User: A phenylalanine sits in a loop of copper resistance protein C from Enterobacterales, at the site where a 64-residue minibinder is modelled.

Target: MNSNMSKRFIATALLMAGLAINQQAQAHAHLESASPANQSMVETSPKQLILSFSEGVEPAFSGVELKDGGSKTIATGEATVDPADKKKMIIPLSTPLAQGKYEVDWHAVAEDGHKTKGSYEFNVK

Starting binder: SAAVDAMDEASLLRMYRLILRNDDEWYGPPEDDEAERFWRRALRRFLRRVRRLLRRRRGGPAAQ

Co-folded model of the target and the binder:
């Protein structure tokens, strides 16, 4: 194979790979995991909710609405971020949760200003 | 909210510029408007702080 042809293919492949990497620069905070986890059953009432996002979030504009099985909103503490990891949003729970199903309606504002929302659920045994 | 009150001036100005440039709707499944209601409350409190900050800079020793 001609060495000039191989160098052009390699350069083209590196350019395409660079373009693919740059496409991931759009920063929407997606929920990657939670504690309690989505669709999980926990034995006892959690002391806090932890929502781990793909990007750092601004707690001043981020939060959750916690709802029980009757769609009643349950009071929570204010959202903060873990000082060691701005991707972890922490929601304190001051009142024990009764047995039942809970829906977490979350919203997050990434550090670049993009706004994302979603929901997940867990159960307390 | 206490989280808005705790923002430092650099974070306030950075977020203010982003809000002015970013008019994107919420990305995610359709929900009731709780996220939007929270946003409006937080934004109102935030803009009050920004207005106060800008007033201070105009009323300082160099009237600008």
């Amino acid at each position: 194979m001609n060495s000039n042809m191989s160098k052009r293919f390699i350069a083209t492949a590196l350019l395409m790979a660079g373009l693919a990497i740059n496409q991931q620069a759009q920063a929407h905070a997606h929920l990657e995991s939670a504690s309690p986890a989505n669709q999980s059953m926990v034995e006892t009432s959690p002391k806090q909710l932890i929502l781990s996002f793909s990007e750092g979030v601004e707690p001043a504009f981020s939060g959750v609405e916690l709802k029980d099985g009757g769609s009643k909103t349950i009071a929570t503490g204010e959202a903060t971020v873990d000082p060691a990891d701005k991707k972890k949003m922490i929601i304190p729970l001051s009142t024990p949760l009764a047995q039942g199903k809970y829906e977490v309606d979350w919203h997050a504002v990434a550090e670049d200003g993009h706004k994302t929302k979603g929901s997940y659920e867990f159960n307390v045994k | 909210s206490a989280a808005v009150d705790a923002m430092d001036e650099a974070s306030l100005l950075r977020m203010y510029r982003l809000i002015l440039r970013n008019d994107d709707e919420w990305y995610g499944p359709p929900e009731d408007d709780e996220a939007e209601r929270f946003w409006r409350r937080a934004l109102r409190r935030f803009l009050r702080r920004v207005r106060r900050l800008l007033r201070r800079r105009r009323g300082g020793p160099a009237a600008q």

Reply: That is target Phe61, which meets the binder's second and third helices. All structures and outcomes here are computed predictions about the interface, not measurements. Each change is to the binder, and the residues it contacts are the target's.

User: Met7 touches Ala60, and Trp39 touches Phe61, Val109 and Lys115. Is M7Y/W39K likely to harm binding?

Reply: Yes, it is predicted to be harmful. No reliable pose emerges, but lysine may replace a nonpolar ring poorly.

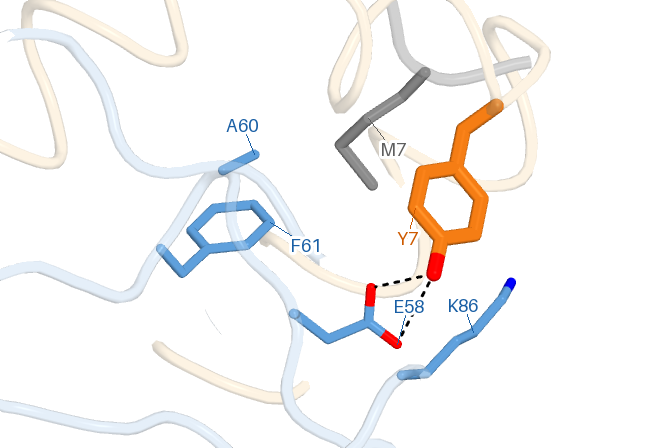
M7Y near target Ala60 and Phe61, with the old side chain gray, the new orange and target residues blue. The close-ups each come from a single predicted structure, whose polar contacts are dashed; only those that persist from model to model count as bonds in the text.

User: Trp26 lies against His107 and Lys115 through Lys117, and Ala35 against His107. Does W26R/A35Q loosen the hold?

Reply: Yes, the predicted hold is reduced. Placement is uncertain, though arginine might be repelled by those lysines.

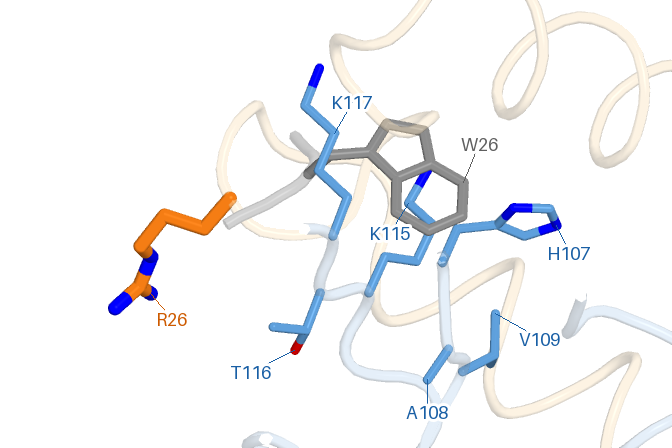
W26R overlaid on the earlier pose, near target His107, Lys115 and Lys117.

User: Arg17 in helix 2 and Ala62 in the tail lack stable contacts. Is R17P/A62P better, worse or a tie?

Reply: Better in the predictions, so this candidate becomes the baseline. Neither proline steadily touches the target, leaving the gain unexplained.

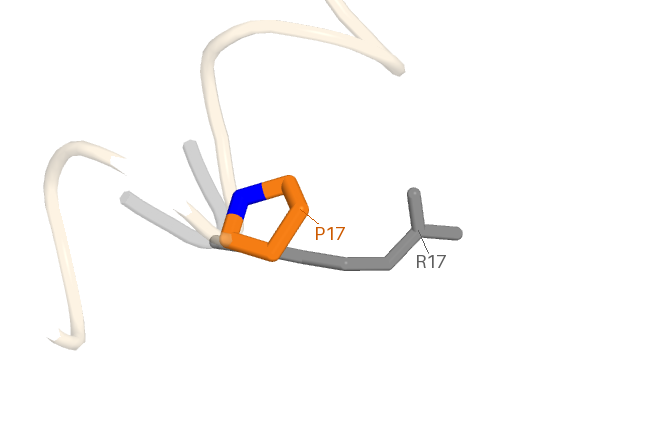
R17P, with no target residue close enough to draw.

User: Tyr27 touches His28, His30 and Thr116 and pairs backbones with Lys115 and Lys117; Glu34 abuts Glu65. What is the net effect of Y27G/E34L?

Reply: A large predicted loss, with no dependable pose. Glycine removes the ring and may loosen the backbone pairing.

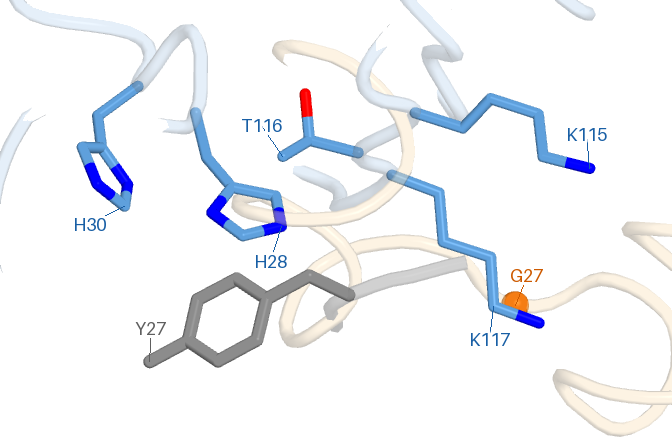
Y27G overlaid on the earlier pose, near target His28 and His30.

User: Leu18 rests on Asp112, and Leu43 grazes Phe61. True or false: L18D/L43F binds less tightly.

Reply: True, predicted binding is far weaker. The pose is unresolved, but aspartate beside target Asp112 could bring repulsion.

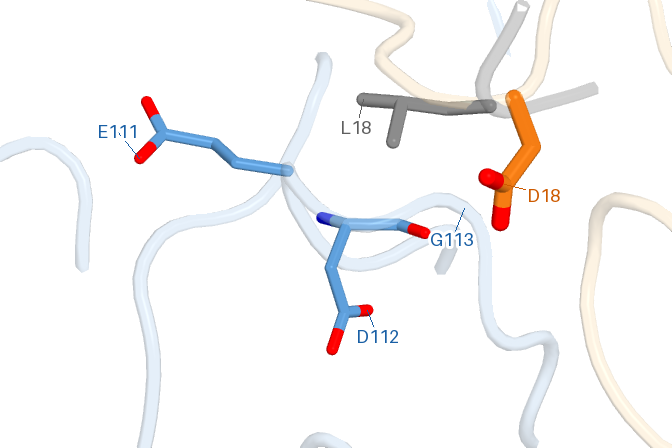
L18D overlaid on the earlier pose, near target Glu111 and Asp112.

User: Ala3 touches Ala60, and its backbone hydrogen-bonds to Glu78. With Trp39 against Phe61, how would A3I/W39F change the interaction?

Reply: The predicted strength stays about level, so the baseline stands. Ile3 adds packing against Pro59 and Glu78, while Phe39 keeps tryptophan's partners, suggesting another aromatic ring can serve.

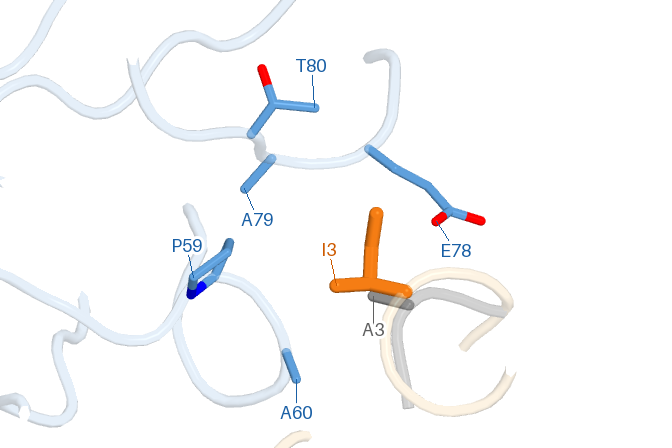
A3I near target Pro59, Ala60 and Glu78.

User: Ser1 brushes Ala60, and Tyr27 meets His28, His30 and Thr116. Is S1Y/Y27V likely to be harmful?

Reply: Yes, weaker binding is expected. Tyr1 only skims Glu78. Val27 keeps the backbone pairing and His28 but loses His30 and Thr116, so reduced packing may contribute.

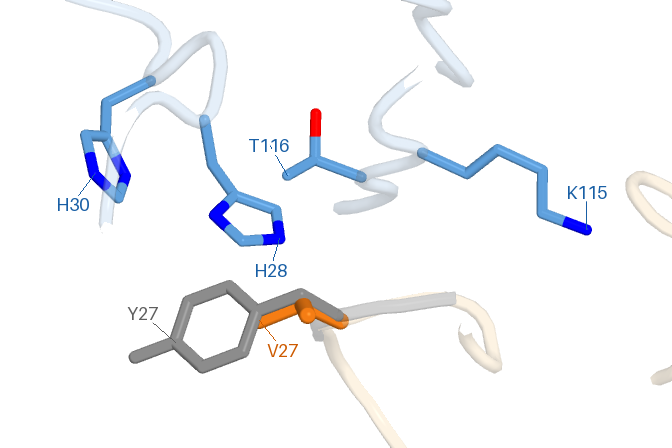
Y27V near target His28, His30 and Thr116.

User: Ala3 contacts Ala60 and Glu78, and Glu34 sits by the like-charged Glu65. Does A3L/E34H reduce the hold?

Reply: No, the modelled hold is about the same, and neither change is kept. Leu3 gains Pro59 but loses the Glu78 bond, and His34 still touches Glu65. Removing the like charge brings no evident benefit in this pairing.

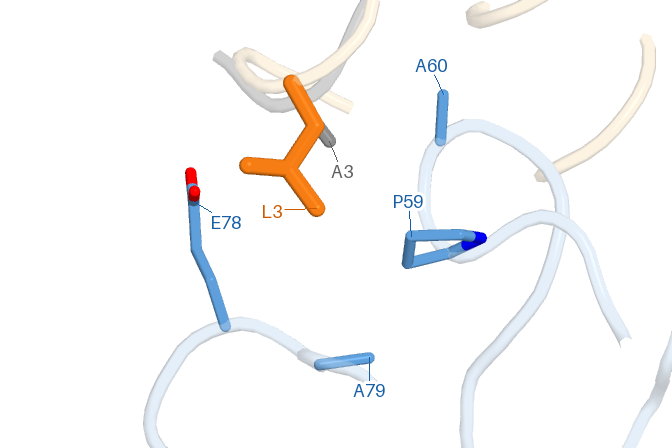
A3L near target Pro59, Ala60 and Glu78, with the old binder overlaid on the new pose.

User: Met15 leans on Glu58, and Phe46 on Phe61. Is M15R/F46L better, worse or a tie?

Reply: Far worse, by prediction, with no trustworthy pose. Both changes could disturb the nonpolar packing around that target loop.

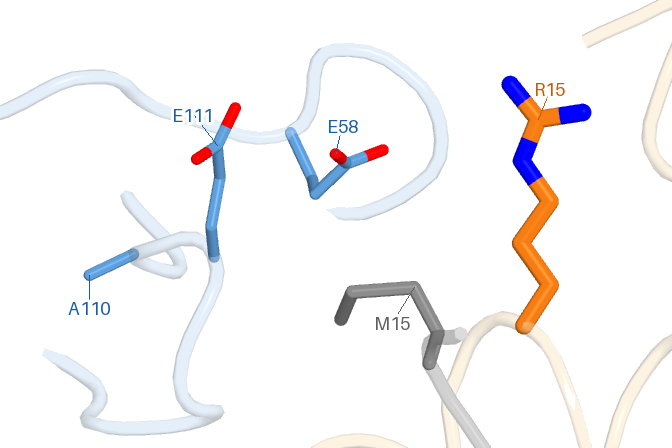
M15R near target Glu58 and Glu111.

User: Tyr27 covers His28 and His30, while Trp39 meets Phe61 and Val109. What is the net effect of Y27S/W39V?

Reply: A net loss in computed binding. The geometry is uncertain, but shrinking two aromatic residues probably sacrifices packing.

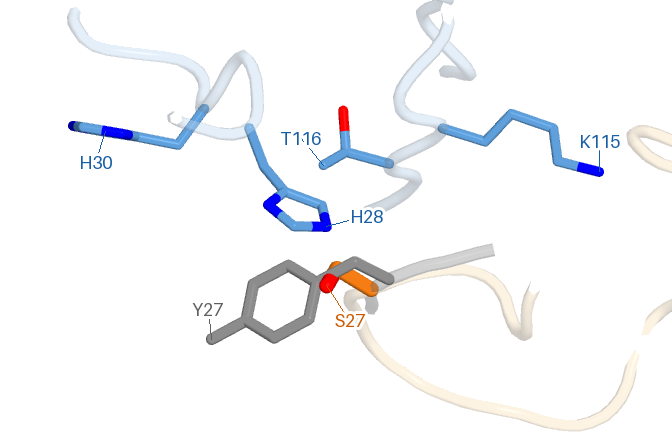
Y27S near target His28 and His30.

User: Tyr27 has those same partners, and Ala35 faces His107. True or false: Y27W/A35Y binds less tightly.

Reply: False; predicted binding is roughly equal, and the baseline stays. Trp27 has no lasting contact, while Tyr35 hydrogen-bonds to the Asp105 backbone and touches His107 and Lys117. Gains and losses may cancel.

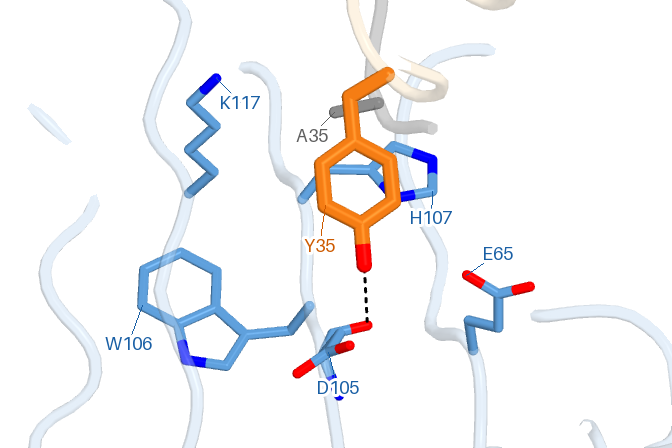
A35Y near target Asp105, His107 and Lys117.

User: Ala3 sits against Ala60, and Ala35 against His107. How would A3L/A35L change the interaction?

Reply: It is predicted to weaken it, leaving no clear pose. The earlier tie containing A3L casts suspicion on Leu35, though size alone is no explanation, since tyrosine can fit there.

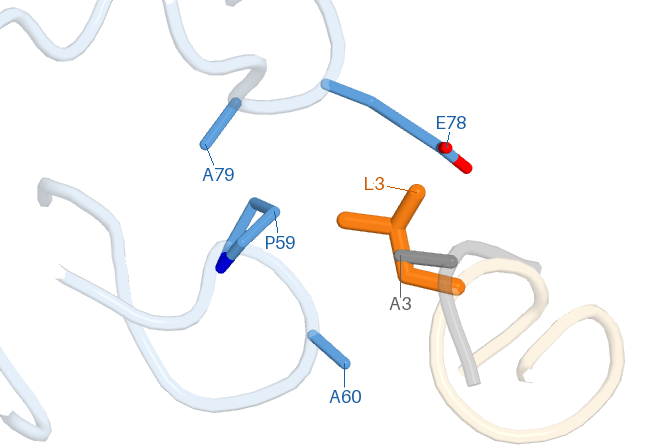
A3L near target Pro59 and Ala60.

User: Ile19 contacts Phe61, and Ala35 contacts His107. Is I19Q/A35K likely to harm binding?

Reply: Yes, the predicted harm is large. No pose is convincing, but glutamine may be too polar for target Phe61, and lysine may repel target Lys117.

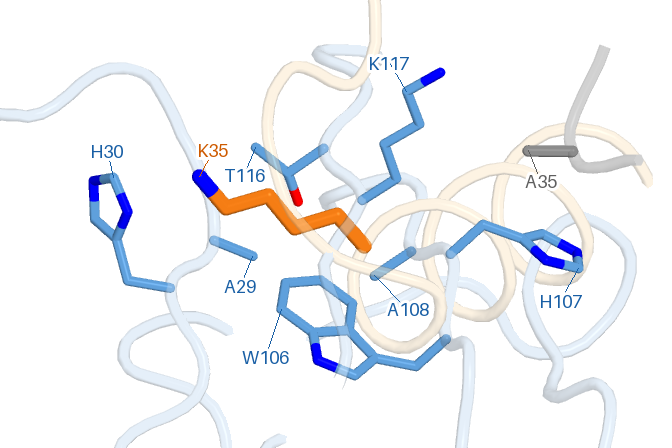
A35K overlaid on the earlier pose, near target His107 and Lys117.

User: Arg14 forms a salt bridge with Glu58 and bonds to the Glu111 backbone; Asp24 grazes His114 and Lys115. Does R14N/D24P loosen the hold?

Reply: Yes, the expected hold is greatly reduced, and placement is unclear. Asparagine cannot form that bridge, and proline may distort helix 2.

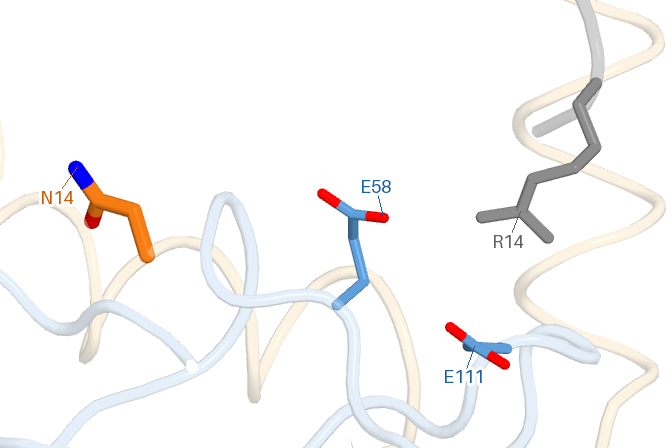
R14N overlaid on the earlier pose, near target Glu58 and Glu111.

User: Leu18 touches Asp112, and Asp24 just reaches His114 and Lys115. Is L18V/D24E better, worse or a tie?

Reply: Far better in the predictions, making this candidate the baseline. Val18 keeps Asp112, and Glu24 has no stable partner. Elsewhere, binder Val4 and Met15 gain Phe61, and Glu25 hydrogen-bonds to His114, while Arg14 loses its Glu111 bond and Trp26 leaves His107 and Thr116. This rearrangement may explain the gain, but neither change can be credited alone.

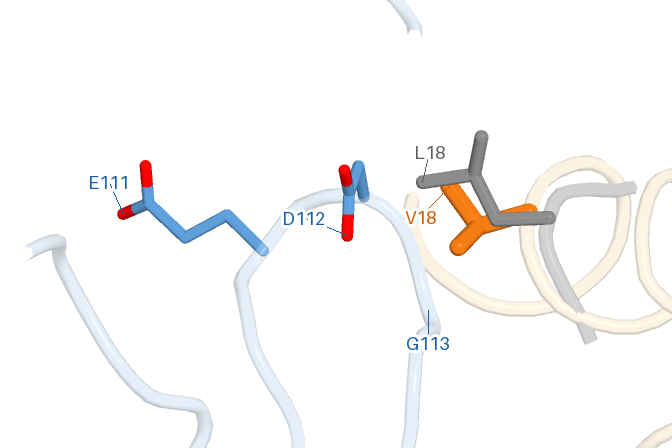
L18V near target Glu111, Asp112 and Gly113.

User: Glu34 now bridges to Lys67 near Glu65 and Asp105, and Phe46 touches Phe61. What is the net effect of E34Y/F46W?

Reply: A large predicted loss. Tyr34 meets Glu65 and His107, and Trp46 keeps Phe61, but the pose shifts. The salt bridge goes, as do binder Met7's contact with Phe61 and hydrogen bonds to target Asp112 and His114, plausibly outweighing the new packing.

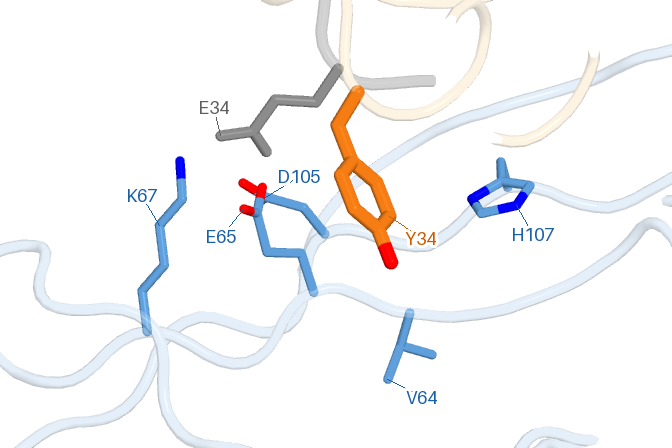
E34Y near target Glu65, Lys67 and His107.

User: Asn22 bonds to the Asp112 backbone. Trp39 bonds to the Phe61 backbone and touches His107, Val109, Lys115 and Thr116. True or false: N22R/W39D binds less tightly.

Reply: True, modelled binding is much weaker, with no settled pose. Both hydrogen bonds are at risk, and aspartate probably cannot replace the ring's broad packing.

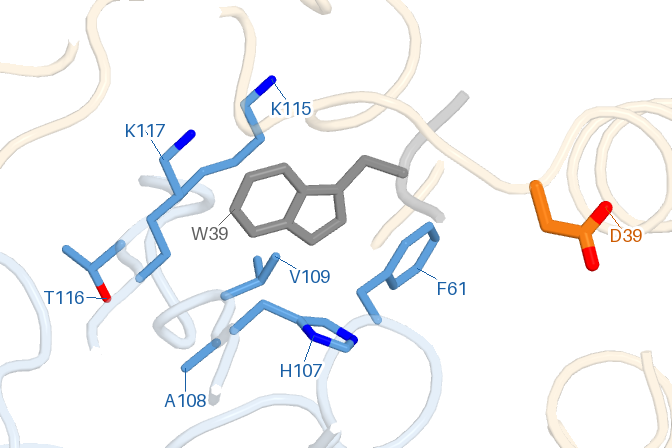
W39D overlaid on the earlier pose, near target Phe61, His107 and Val109.

User: Val4 touches Ala60 and Phe61. Trp26 now meets Phe61, Val109 and Lys115 and bonds to the Gly113 backbone. How would V4F/W26L change the interaction?

Reply: It is expected to weaken it sharply. The arrangement is uncertain, but leucine lacks tryptophan's side-chain hydrogen-bond donor, and phenylalanine might crowd the loop.

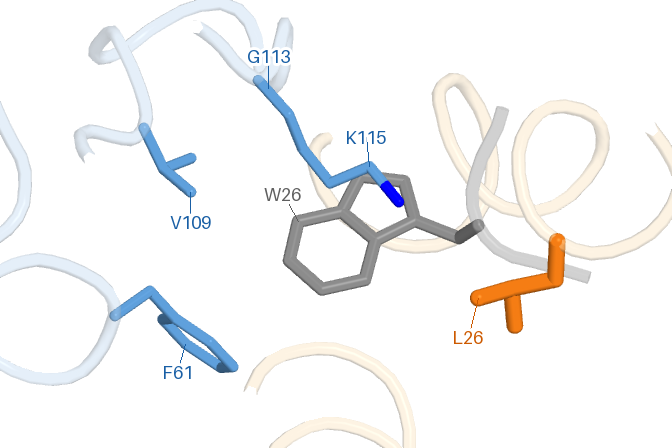
W26L overlaid on the earlier pose, near target Phe61, Val109 and Gly113.

User: Asp23 and Tyr27, in helix 2, have no steady partners in this baseline. Is D23A/Y27F likely to be harmful?

Reply: No, it is predicted to be beneficial, and both changes are kept. Neither new residue steadily engages the target, and binder Glu34 stops packing against Glu65. The contacts offer no clear explanation.

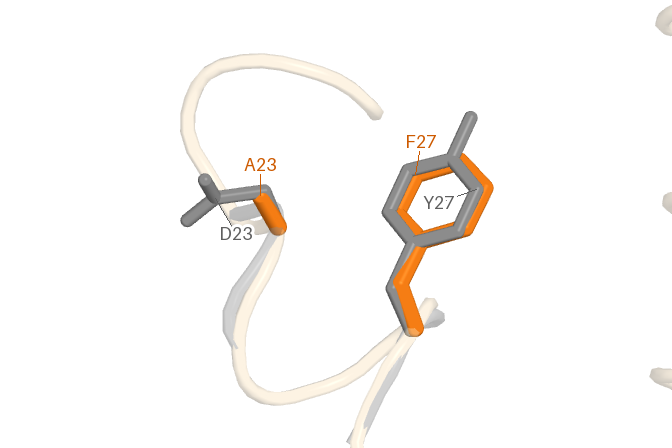
D23A and Y27F, with no target residue close enough to draw.

User: Which candidate is best overall?

Reply: The one carrying R17P/L18V/D23A/D24E/Y27F/A62P. It is predicted to bind far better than the start, with a confidently modelled interface.

Final binder: SAAVDAMDEASLLRMYPVILRNAEEWFGPPEDDEAERFWRRALRRFLRRVRRLLRRRRGGPPAQ

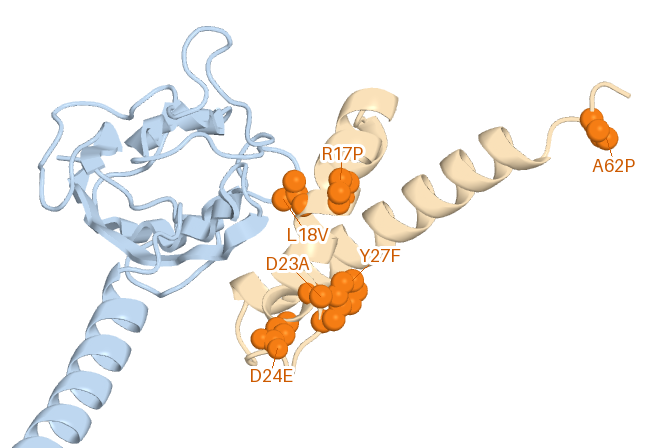
The final complex, with the target pale blue, the binder pale orange and changed side chains as orange spheres.

User: What does this target want from a binder?

Reply: The predictions favor a nonpolar enclosure for target Phe61, built from binder Val4, Met7, Met15, Ile19, Trp26, Phe38, Ala42 and Phe46. Tryptophan suits binder positions 26 and 39, packing against target Val109 and Lys115 while hydrogen-bonding to the target backbone. Phenylalanine at 39 appears tolerated in an earlier baseline.

Around that core, they favor complementary charges: binder Arg14 with target Glu58, and binder Glu31, Asp33, Glu34 and Glu36 with target Lys67, Lys115 and Lys117. Binder Asn22 and Glu25 add hydrogen bonds, a nonpolar residue suits 18, and an aromatic one is favored at 27 even without steady contact.

They disfavor charged or small residues at binder position 39, an acid at 18, lysine at 35 and polar replacements around target Phe61. Because the changes come in pairs, each of these preferences remains an inference.